User: What chemical problem does this site on the phage tail assembly chaperone TAC, from Amphritea atlantica, pose for an antibody Fv?

Target: MPLFDPKKTRLGKPVKKSFMGADVYILTGLNALQGIRFHEELAALDDKAEDFKVRYDAAVVKHRVVNAKGEPLYSDTVDELAKNHDSKLISQLCTVVLSAMDAPHQVGDAVKN

Starting design: VH: QVQLVQSGAEVKKPGASVKVSCKASGYFPPFYSFHWVRQAPGQGLEWIGKIKLRNGKTHFNQKFEDRATLTVDRSTSTVYMELSSLRSEDTAVYYCAKSSYLQPTYWGQGTTVTVSS VL: DIQMTQSPSSLSASVGDRVTITCRTSGNIGNFLAWYQQKPGKAPKLLIYNAFIRDDAVPSRFSGSGSGTDYTLTISSLQPEDFATYYCQHEFWSAWTFGGGTKVEIK

In silico complex, binder last:
Amino acid sequence: MPLFDPKKTRLGKPVKKSFMGADVYILTGLNALQGIRFHEELAALDDKAEDFKVRYDAAVVKHRVVNAKGEPLYSDTVDELAKNHDSKLISQLCTVVLSAMDAPHQVGDAVKN
Amino acid sequence: QVQLVQSGAEVKKPGASVKVSCKASGYFPPFYSFHWVRQAPGQGLEWIGKIKLRNGKTHFNQKFEDRATLTVDRSTSTVYMELSSLRSEDTAVYYCAKSSYLQPTYWGQGTTVTVSS
Amino acid sequence: DIQMTQSPSSLSASVGDRVTITCRTSGNIGNFLAWYQQKPGKAPKLLIYNAFIRDDAVPSRFSGSGSGTDYTLTISSLQPEDFATYYCQHEFWSAWTFGGGTKVEIK
Repeated sequence: MPLFDPKKTRLGKPVKKSFMGADVYILTGLNALQGIRFHEELAALDDKAEDFKVRYDAAVVKHRVVNAKGEPLYSDTVDELAKNHDSKLISQLCTVVLSAMDAPHQVGDAVKN
Repeated sequence: QVQLVQSGAEVKKPGASVKVSCKASGYFPPFYSFHWVRQAPGQGLEWIGKIKLRNGKTHFNQKFEDRATLTVDRSTSTVYMELSSLRSEDTAVYYCAKSSYLQPTYWGQGTTVTVSS
Repeated sequence: DIQMTQSPSSLSASVGDRVTITCRTSGNIGNFLAWYQQKPGKAPKLLIYNAFIRDDAVPSRFSGSGSGTDYTLTISSLQPEDFATYYCQHEFWSAWTFGGGTKVEIK
């Protein structure tokens, strides 16, 4: 009977993707503090507002896009991202994030976070 | 890790009210919303409404707005749905569900409510 | 109000078949769409959320696709345990709406 490997509970590495000709890195899983911060930010959004989708995309990008060291790529608030950044580009980057969260349907699907 | 346990089956007469409980075990953070969904025999799923834990705000399917009440008791991690002025067509299994954006939704086991004279 | 049309309402299939179920919406729902499996006497079981993210322990033969107003659940090779009713569901503008369901039956 093999012993349980404690490394199996560790968070996976950020997933590398290409966006606008550059490397971006995606947190497909979050640690407990990151998760609380992300989900509390989403819960604070007004999901009846006309700008809900814009702010949702901004929140996903803010919390899940990192540099190669795993540090947030954007220091902006969700409000700043929604107001001062090109919404089409932020939405496209959000799509990159969401596509990275879907585990590939190939050999031995891994448990997603 | 997350379990939702609902109260037991209810038999009611037309005109009465029913109050169904949904107790969450463990993690009860304010970013979740609790939804109520019912399913009449042989029918599809019908959304009743939701309550946001963060601020207690509710949003209802217009069909139920006049008869449904959602409340939360944070000290017991329990959400309640009350449906008044019951009719035979309210006979259904009533489910609670806990959700947050970009997270999987967790469902309770269901509570059968039978309304008959 | 966003209307959802789920098709087909029922289908007959054999073990090993590829099964495709569609959900169309009257307006763009931004991938806020989920797929559920329900067996008689049981609560709905989440399969897919955000249009394409499989829930934990859901077999890889289930996949979700689509965007905007057109979404698809695919079962690549139907298994005996997959005979059930399937529902799409969206959450947009703070409300949930369910599709009418697709009953998958043994041929």

Advisor: The site combines helices rich in hydrophobic side chains with loops bearing both positive and negative charges. A binder has to cover nonpolar surface while giving nearby charges a partner or access to water. All structures and outcomes here are computed, so every statement about binding is a prediction from a modelled interface, with no measurement behind it. HC and LC denote the binder's heavy and light chains, each numbered sequentially.

User: The first round is HC L102T. What happens?

Advisor: L102, in CDR-H3, packs against target F38, L98 and M101. The predicted effect is strongly negative, and the variant cannot be placed reliably on the target. Threonine is shorter and more polar, so it probably covers this hydrophobic patch poorly.

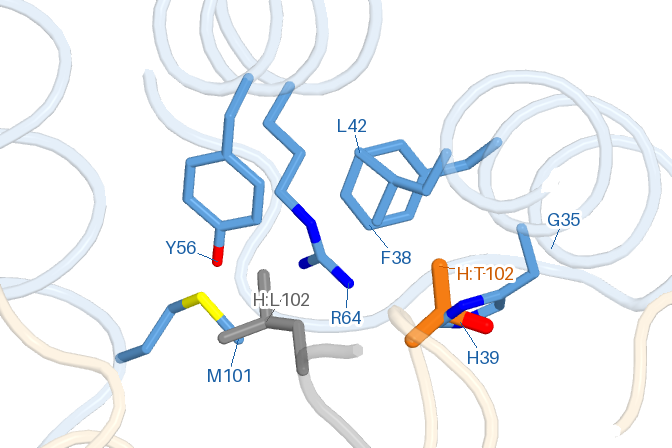
HC L102T overlaid on the earlier pose near target F38, H39 and M101, with the old side chain gray, the new one orange and target residues blue. Dashes in these pictures mark polar contacts in a single prediction; the text goes by what most predictions agree on, which may be fewer bonds.

User: What about HC T105D?

Advisor: T105, also in CDR-H3, has no persistent contact with the target. The change brings a large predicted loss, leaving the binding mode uncertain. Contacts do not explain this, though the added charge might disturb the loop's shape.

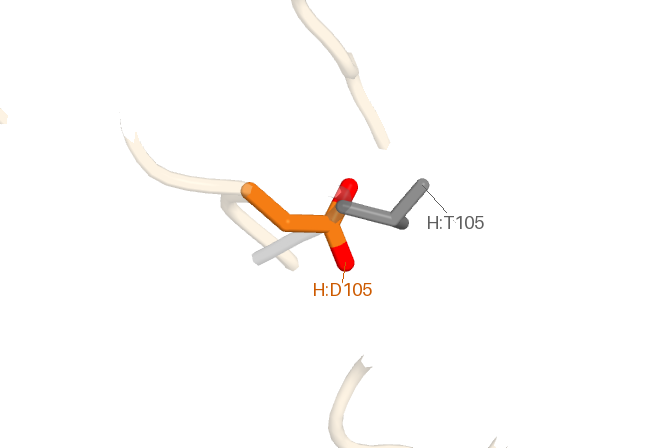
HC T105D, with no target residue near enough to be drawn.

User: And HC L102P?

Advisor: This again replaces the leucine lying against target F38, L98 and M101. It is predicted to destabilize the complex greatly, and no dependable arrangement emerges. Proline likely lacks the reach, and it also constrains the backbone. The starting sequence remains the working design.

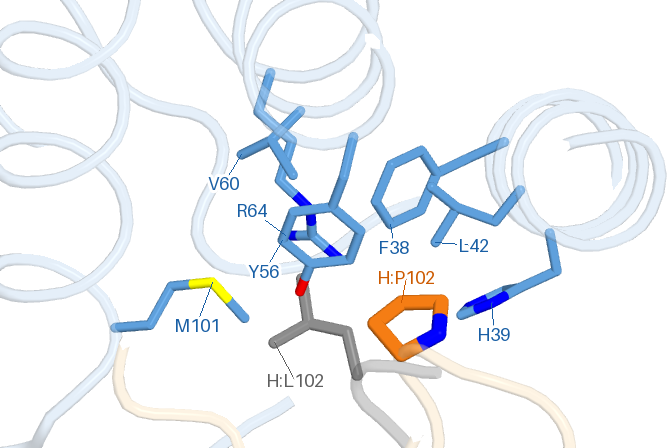
HC L102P superimposed on the earlier pose, beside target F38, Y56 and M101.

User: How does HC L102F/HC Q103E/LC W93K fare?

Advisor: Beforehand, L102 occupies that same patch, Q103 hydrogen-bonds to target H39, and W93 in CDR-L3 rests on target K48. Together the changes give a large predicted gain, and all three enter the working design.

F102 keeps leucine's contacts and adds target V60 and R64, while E103 retains the hydrogen bond. K93 still touches target K48 and forms a salt bridge with target E50. Elsewhere, HC Y101 reaches target L42, and LC R54 pairs with target D102. Fuller packing and better charge pairing are plausible reasons, but no single change can take the credit.

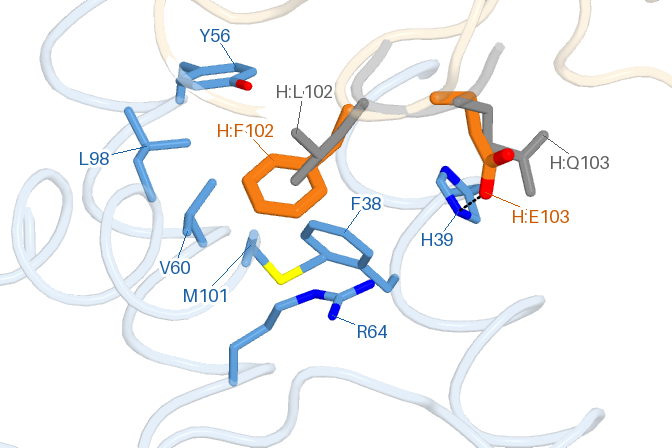
HC L102F/HC Q103E among target F38, H39, V60, R64, L98 and M101.

User: What does HC Y101P do?

Advisor: Y101 in CDR-H3 packs against target L42, D47, F52 and Y56, and hydrogen-bonds to D47. The predicted effect is strongly negative, with no trustworthy model of the complex. Proline offers neither the aromatic ring nor the hydroxyl, and may bend the loop as well.

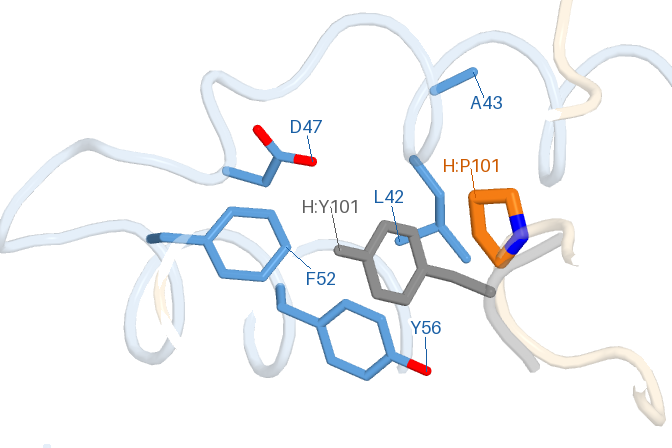
HC Y101P near target L42, D47, F52 and Y56.

User: What follows from LC N31Y?

Advisor: N31 in CDR-L1 only grazes target L98. Tyrosine here produces a large predicted loss. Its ring does pack against L98, but LC N50 loses a hydrogen bond to target Y56, and LC R54 loses its salt bridge with target D102. The extra bulk may shift the light chain, trading two polar interactions for one packing contact.

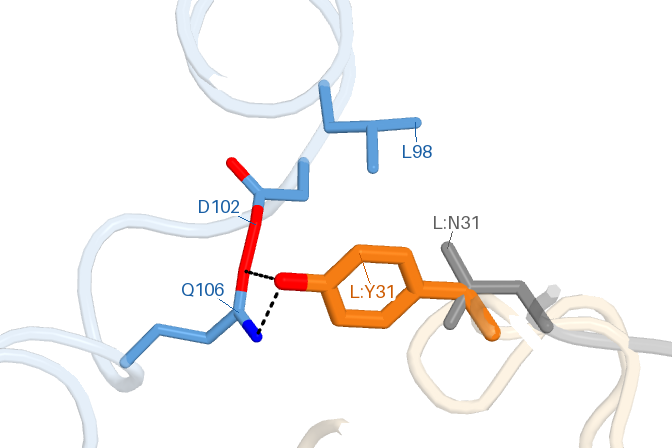
LC N31Y near target L98, D102 and Q106, with the old binder overlaid on the new pose.

User: And LC I53V?

Advisor: I53 in CDR-L2 lies against target M101. The change is predicted to stabilize the complex, and it joins the working design. Valine touches both target L98 and M101, while LC S94 gains a backbone-to-backbone hydrogen bond with target D47. Removing one carbon may let the light chain settle more snugly.

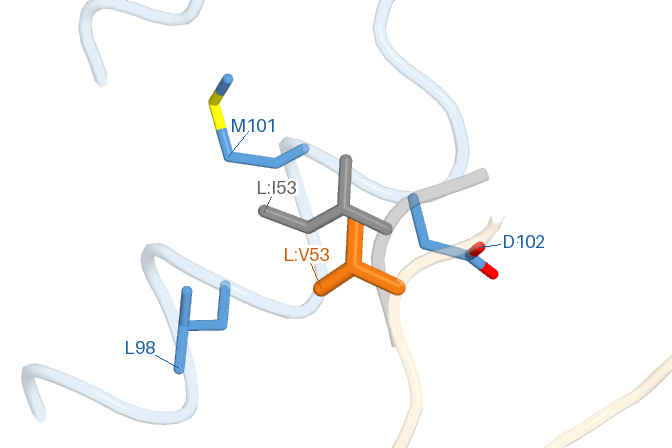
LC I53V beside target L98, M101 and D102.

User: How about HC F31L?

Advisor: F31 in CDR-H1 packs against target H39 and E40. The result is a predicted loss, so phenylalanine stays. Leucine touches the same residues, which leaves the contacts uninformative. A flat ring may simply cover this helix surface better.

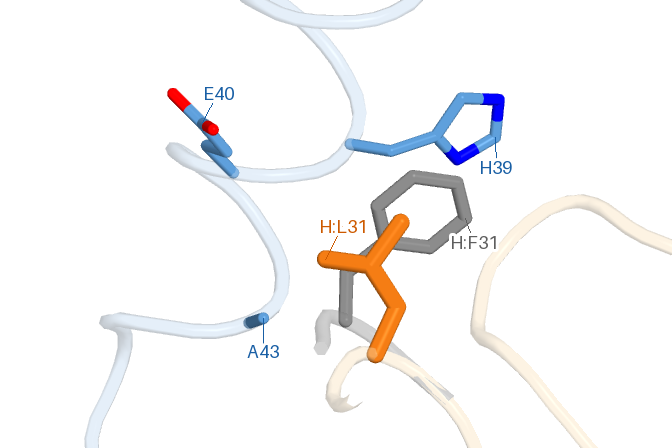
HC F31L facing target H39, E40 and A43.

User: And HC F31Y?

Advisor: Starting from the same phenylalanine on target H39 and E40, the predicted effect is about neutral. Tyrosine keeps both contacts, and its hydroxyl finds no evident partner. Taken with the leucine result, this suggests that the aromatic ring is what matters. The working design keeps F31.

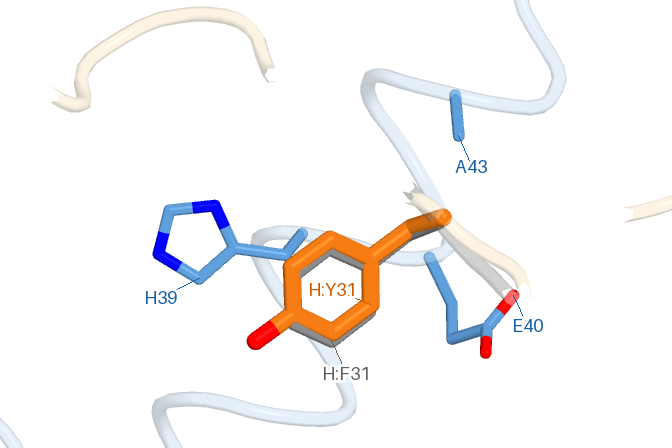
HC F31Y alongside target H39, E40 and A43.

User: What comes of LC E91D?

Advisor: E91 in CDR-L3 sits close to target D47, placing two negative charges together. The predicted effect is negative. The shorter aspartate has no lasting target contact, so the apparent easing of repulsion does not account for the outcome. Glutamate might help support the binder's own loops.

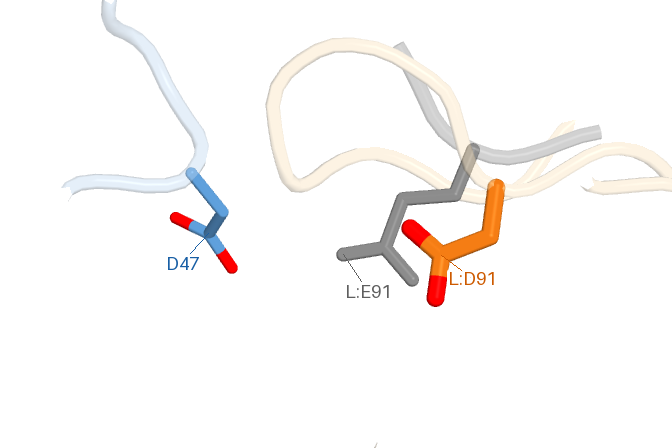
LC E91D with target D47.

User: What happens with LC F52N?

Advisor: This CDR-L2 phenylalanine lies across target T95, L98 and S99. Replacing it is predicted to destabilize the complex greatly. Asparagine just brushes T95, HC R54 loses its packing on target A44, and LC R54 loses a hydrogen bond involving the backbone with target D102. A small amide probably cannot replace the ring's broad surface, loosening the fit elsewhere.

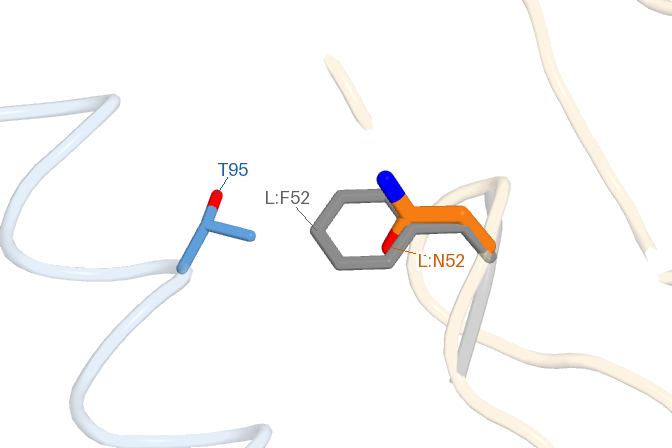
LC F52N near target T95, with the old binder superimposed on the new pose.

User: And LC F52R?

Advisor: The same ring on target T95, L98 and S99 gives way to a long, charged side chain. A large predicted loss follows, and the binder's placement becomes uncertain. Since both asparagine and arginine fare poorly, the position seems to need a broad nonpolar face.

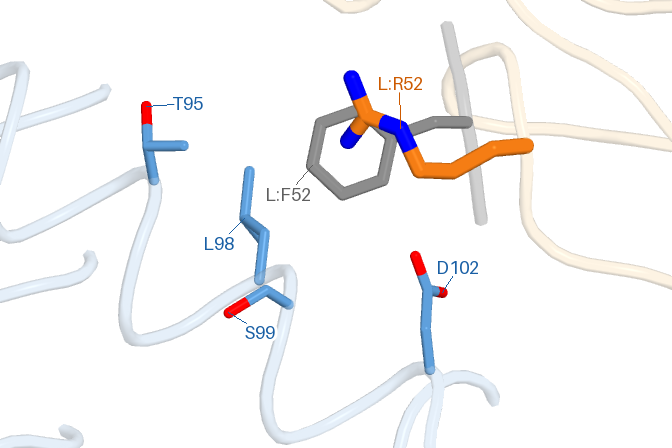
LC F52R beside target T95, L98, S99 and D102.

User: What about HC F102I?

Advisor: F102 contacts target F38, V60, R64, L98 and M101. The predicted effect is strongly negative, without a reliable bound structure. Isoleucine is hydrophobic, but smaller and branched next to the backbone. Leucine did support a modelled complex in the starting design, so shape and reach probably count alongside hydrophobicity.

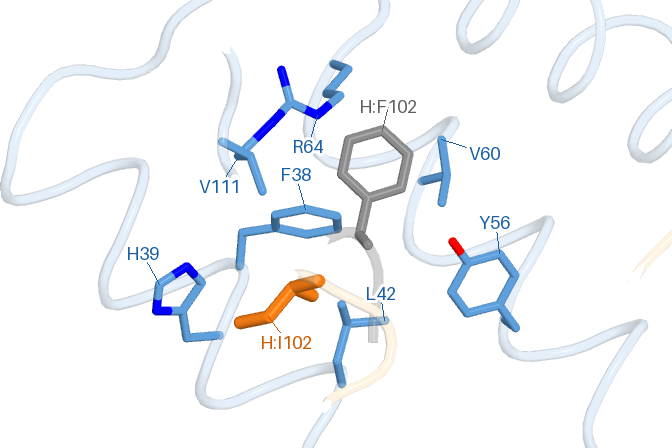
HC F102I among target F38, L42, Y56, V60 and R64.

User: How does LC S94R turn out?

Advisor: S94 in CDR-L3 touches target K48 and hydrogen-bonds to target D47, including the link between their backbones. Arginine is predicted to destabilize the complex severely, and no convincing placement results. Although it could in principle pair with D47, it likely crowds this close approach and brings positive charge near K48.

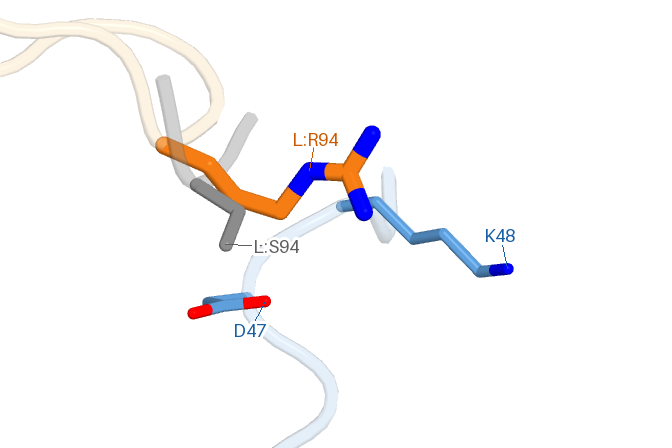
LC S94R next to target D47 and K48.

User: And HC F102K?

Advisor: This removes the ring lodged among target F38, V60, R64, L98 and M101. The predicted loss is large, and the binding geometry is left unresolved. Lysine has length, but would probably bury a positive charge in nonpolar surroundings, close to target R64.

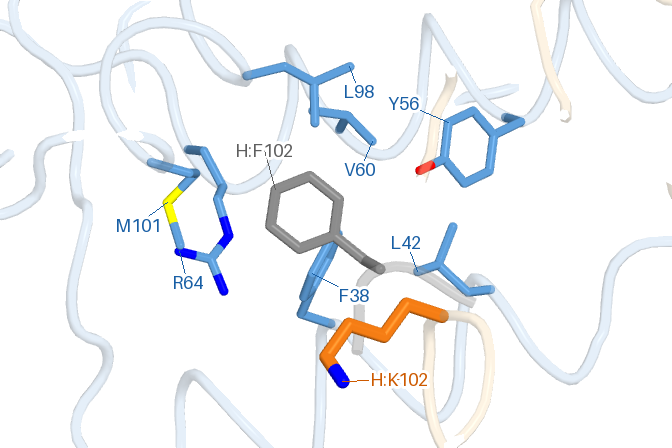
HC F102K overlaid on the earlier pose, near target F38, V60, R64, L98 and M101.

User: What does HC S100L do?

Advisor: S100 in CDR-H3 makes only glancing contact with target H39. The predicted effect is positive, and the working design takes up the change. Leucine packs against H39, HC F102 adds target V97, and HC E103 forms a salt bridge with target R64, although HC Y101 lets go of target L42. The larger side chain may fill a gap and seat the loop more favorably.

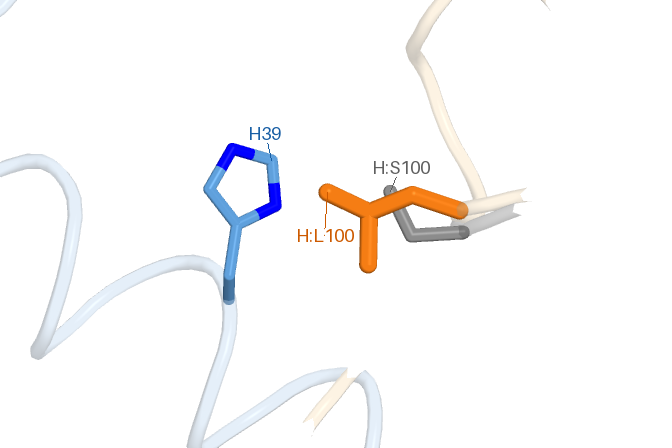
HC S100L against target H39.

User: Which design comes out best overall?

Advisor: The one carrying HC S100L/HC L102F/HC Q103E/LC I53V/LC W93K. It shows a large predicted gain over the start, with a confidently modelled interface.

Final design: VH: QVQLVQSGAEVKKPGASVKVSCKASGYFPPFYSFHWVRQAPGQGLEWIGKIKLRNGKTHFNQKFEDRATLTVDRSTSTVYMELSSLRSEDTAVYYCAKSLYFEPTYWGQGTTVTVSS VL: DIQMTQSPSSLSASVGDRVTITCRTSGNIGNFLAWYQQKPGKAPKLLIYNAFVRDDAVPSRFSGSGSGTDYTLTISSLQPEDFATYYCQHEFKSAWTFGGGTKVEIK

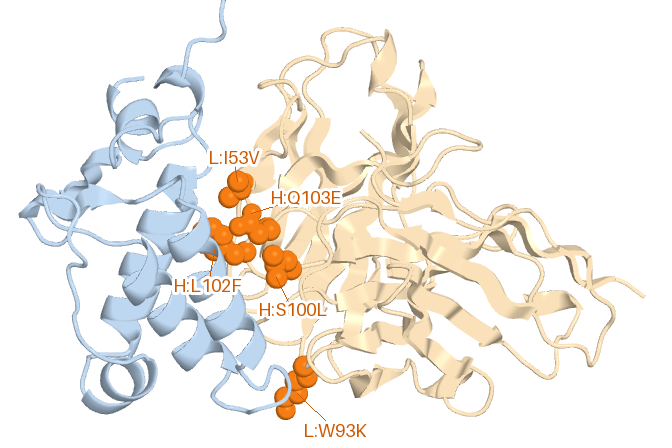
The whole final complex, with the target pale blue, the binder pale orange and side chains that differ from the start as orange spheres.

User: So what does this target want from a binder?

Advisor: The predictions favor a hydrophobic center built on CDR-H3. Phenylalanine at HC 102 fits among target F38, V60, V97, L98 and M101, tyrosine at HC 101 links target D47 with F52 and Y56, and leucine at HC 100 covers target H39. Around these, they favor aromatic rings at HC 31 and LC 52, and a compact valine at LC 53.

At the polar edge, the preferred model surrounds target D47 with HC K50, HC K52 and the small LC S94. It also pairs HC E103 with target R64, LC K93 with target E50, and LC R54 with target D102, though none of these pairs is tested alone.

The predictions argue against proline at HC 101 or 102, smaller or charged replacements for HC F102, polar replacements for LC F52, and bulky residues at LC 31 or 94. They also favor keeping HC T105 and LC E91 over aspartate, even though neither makes an obviously helpful contact with the target.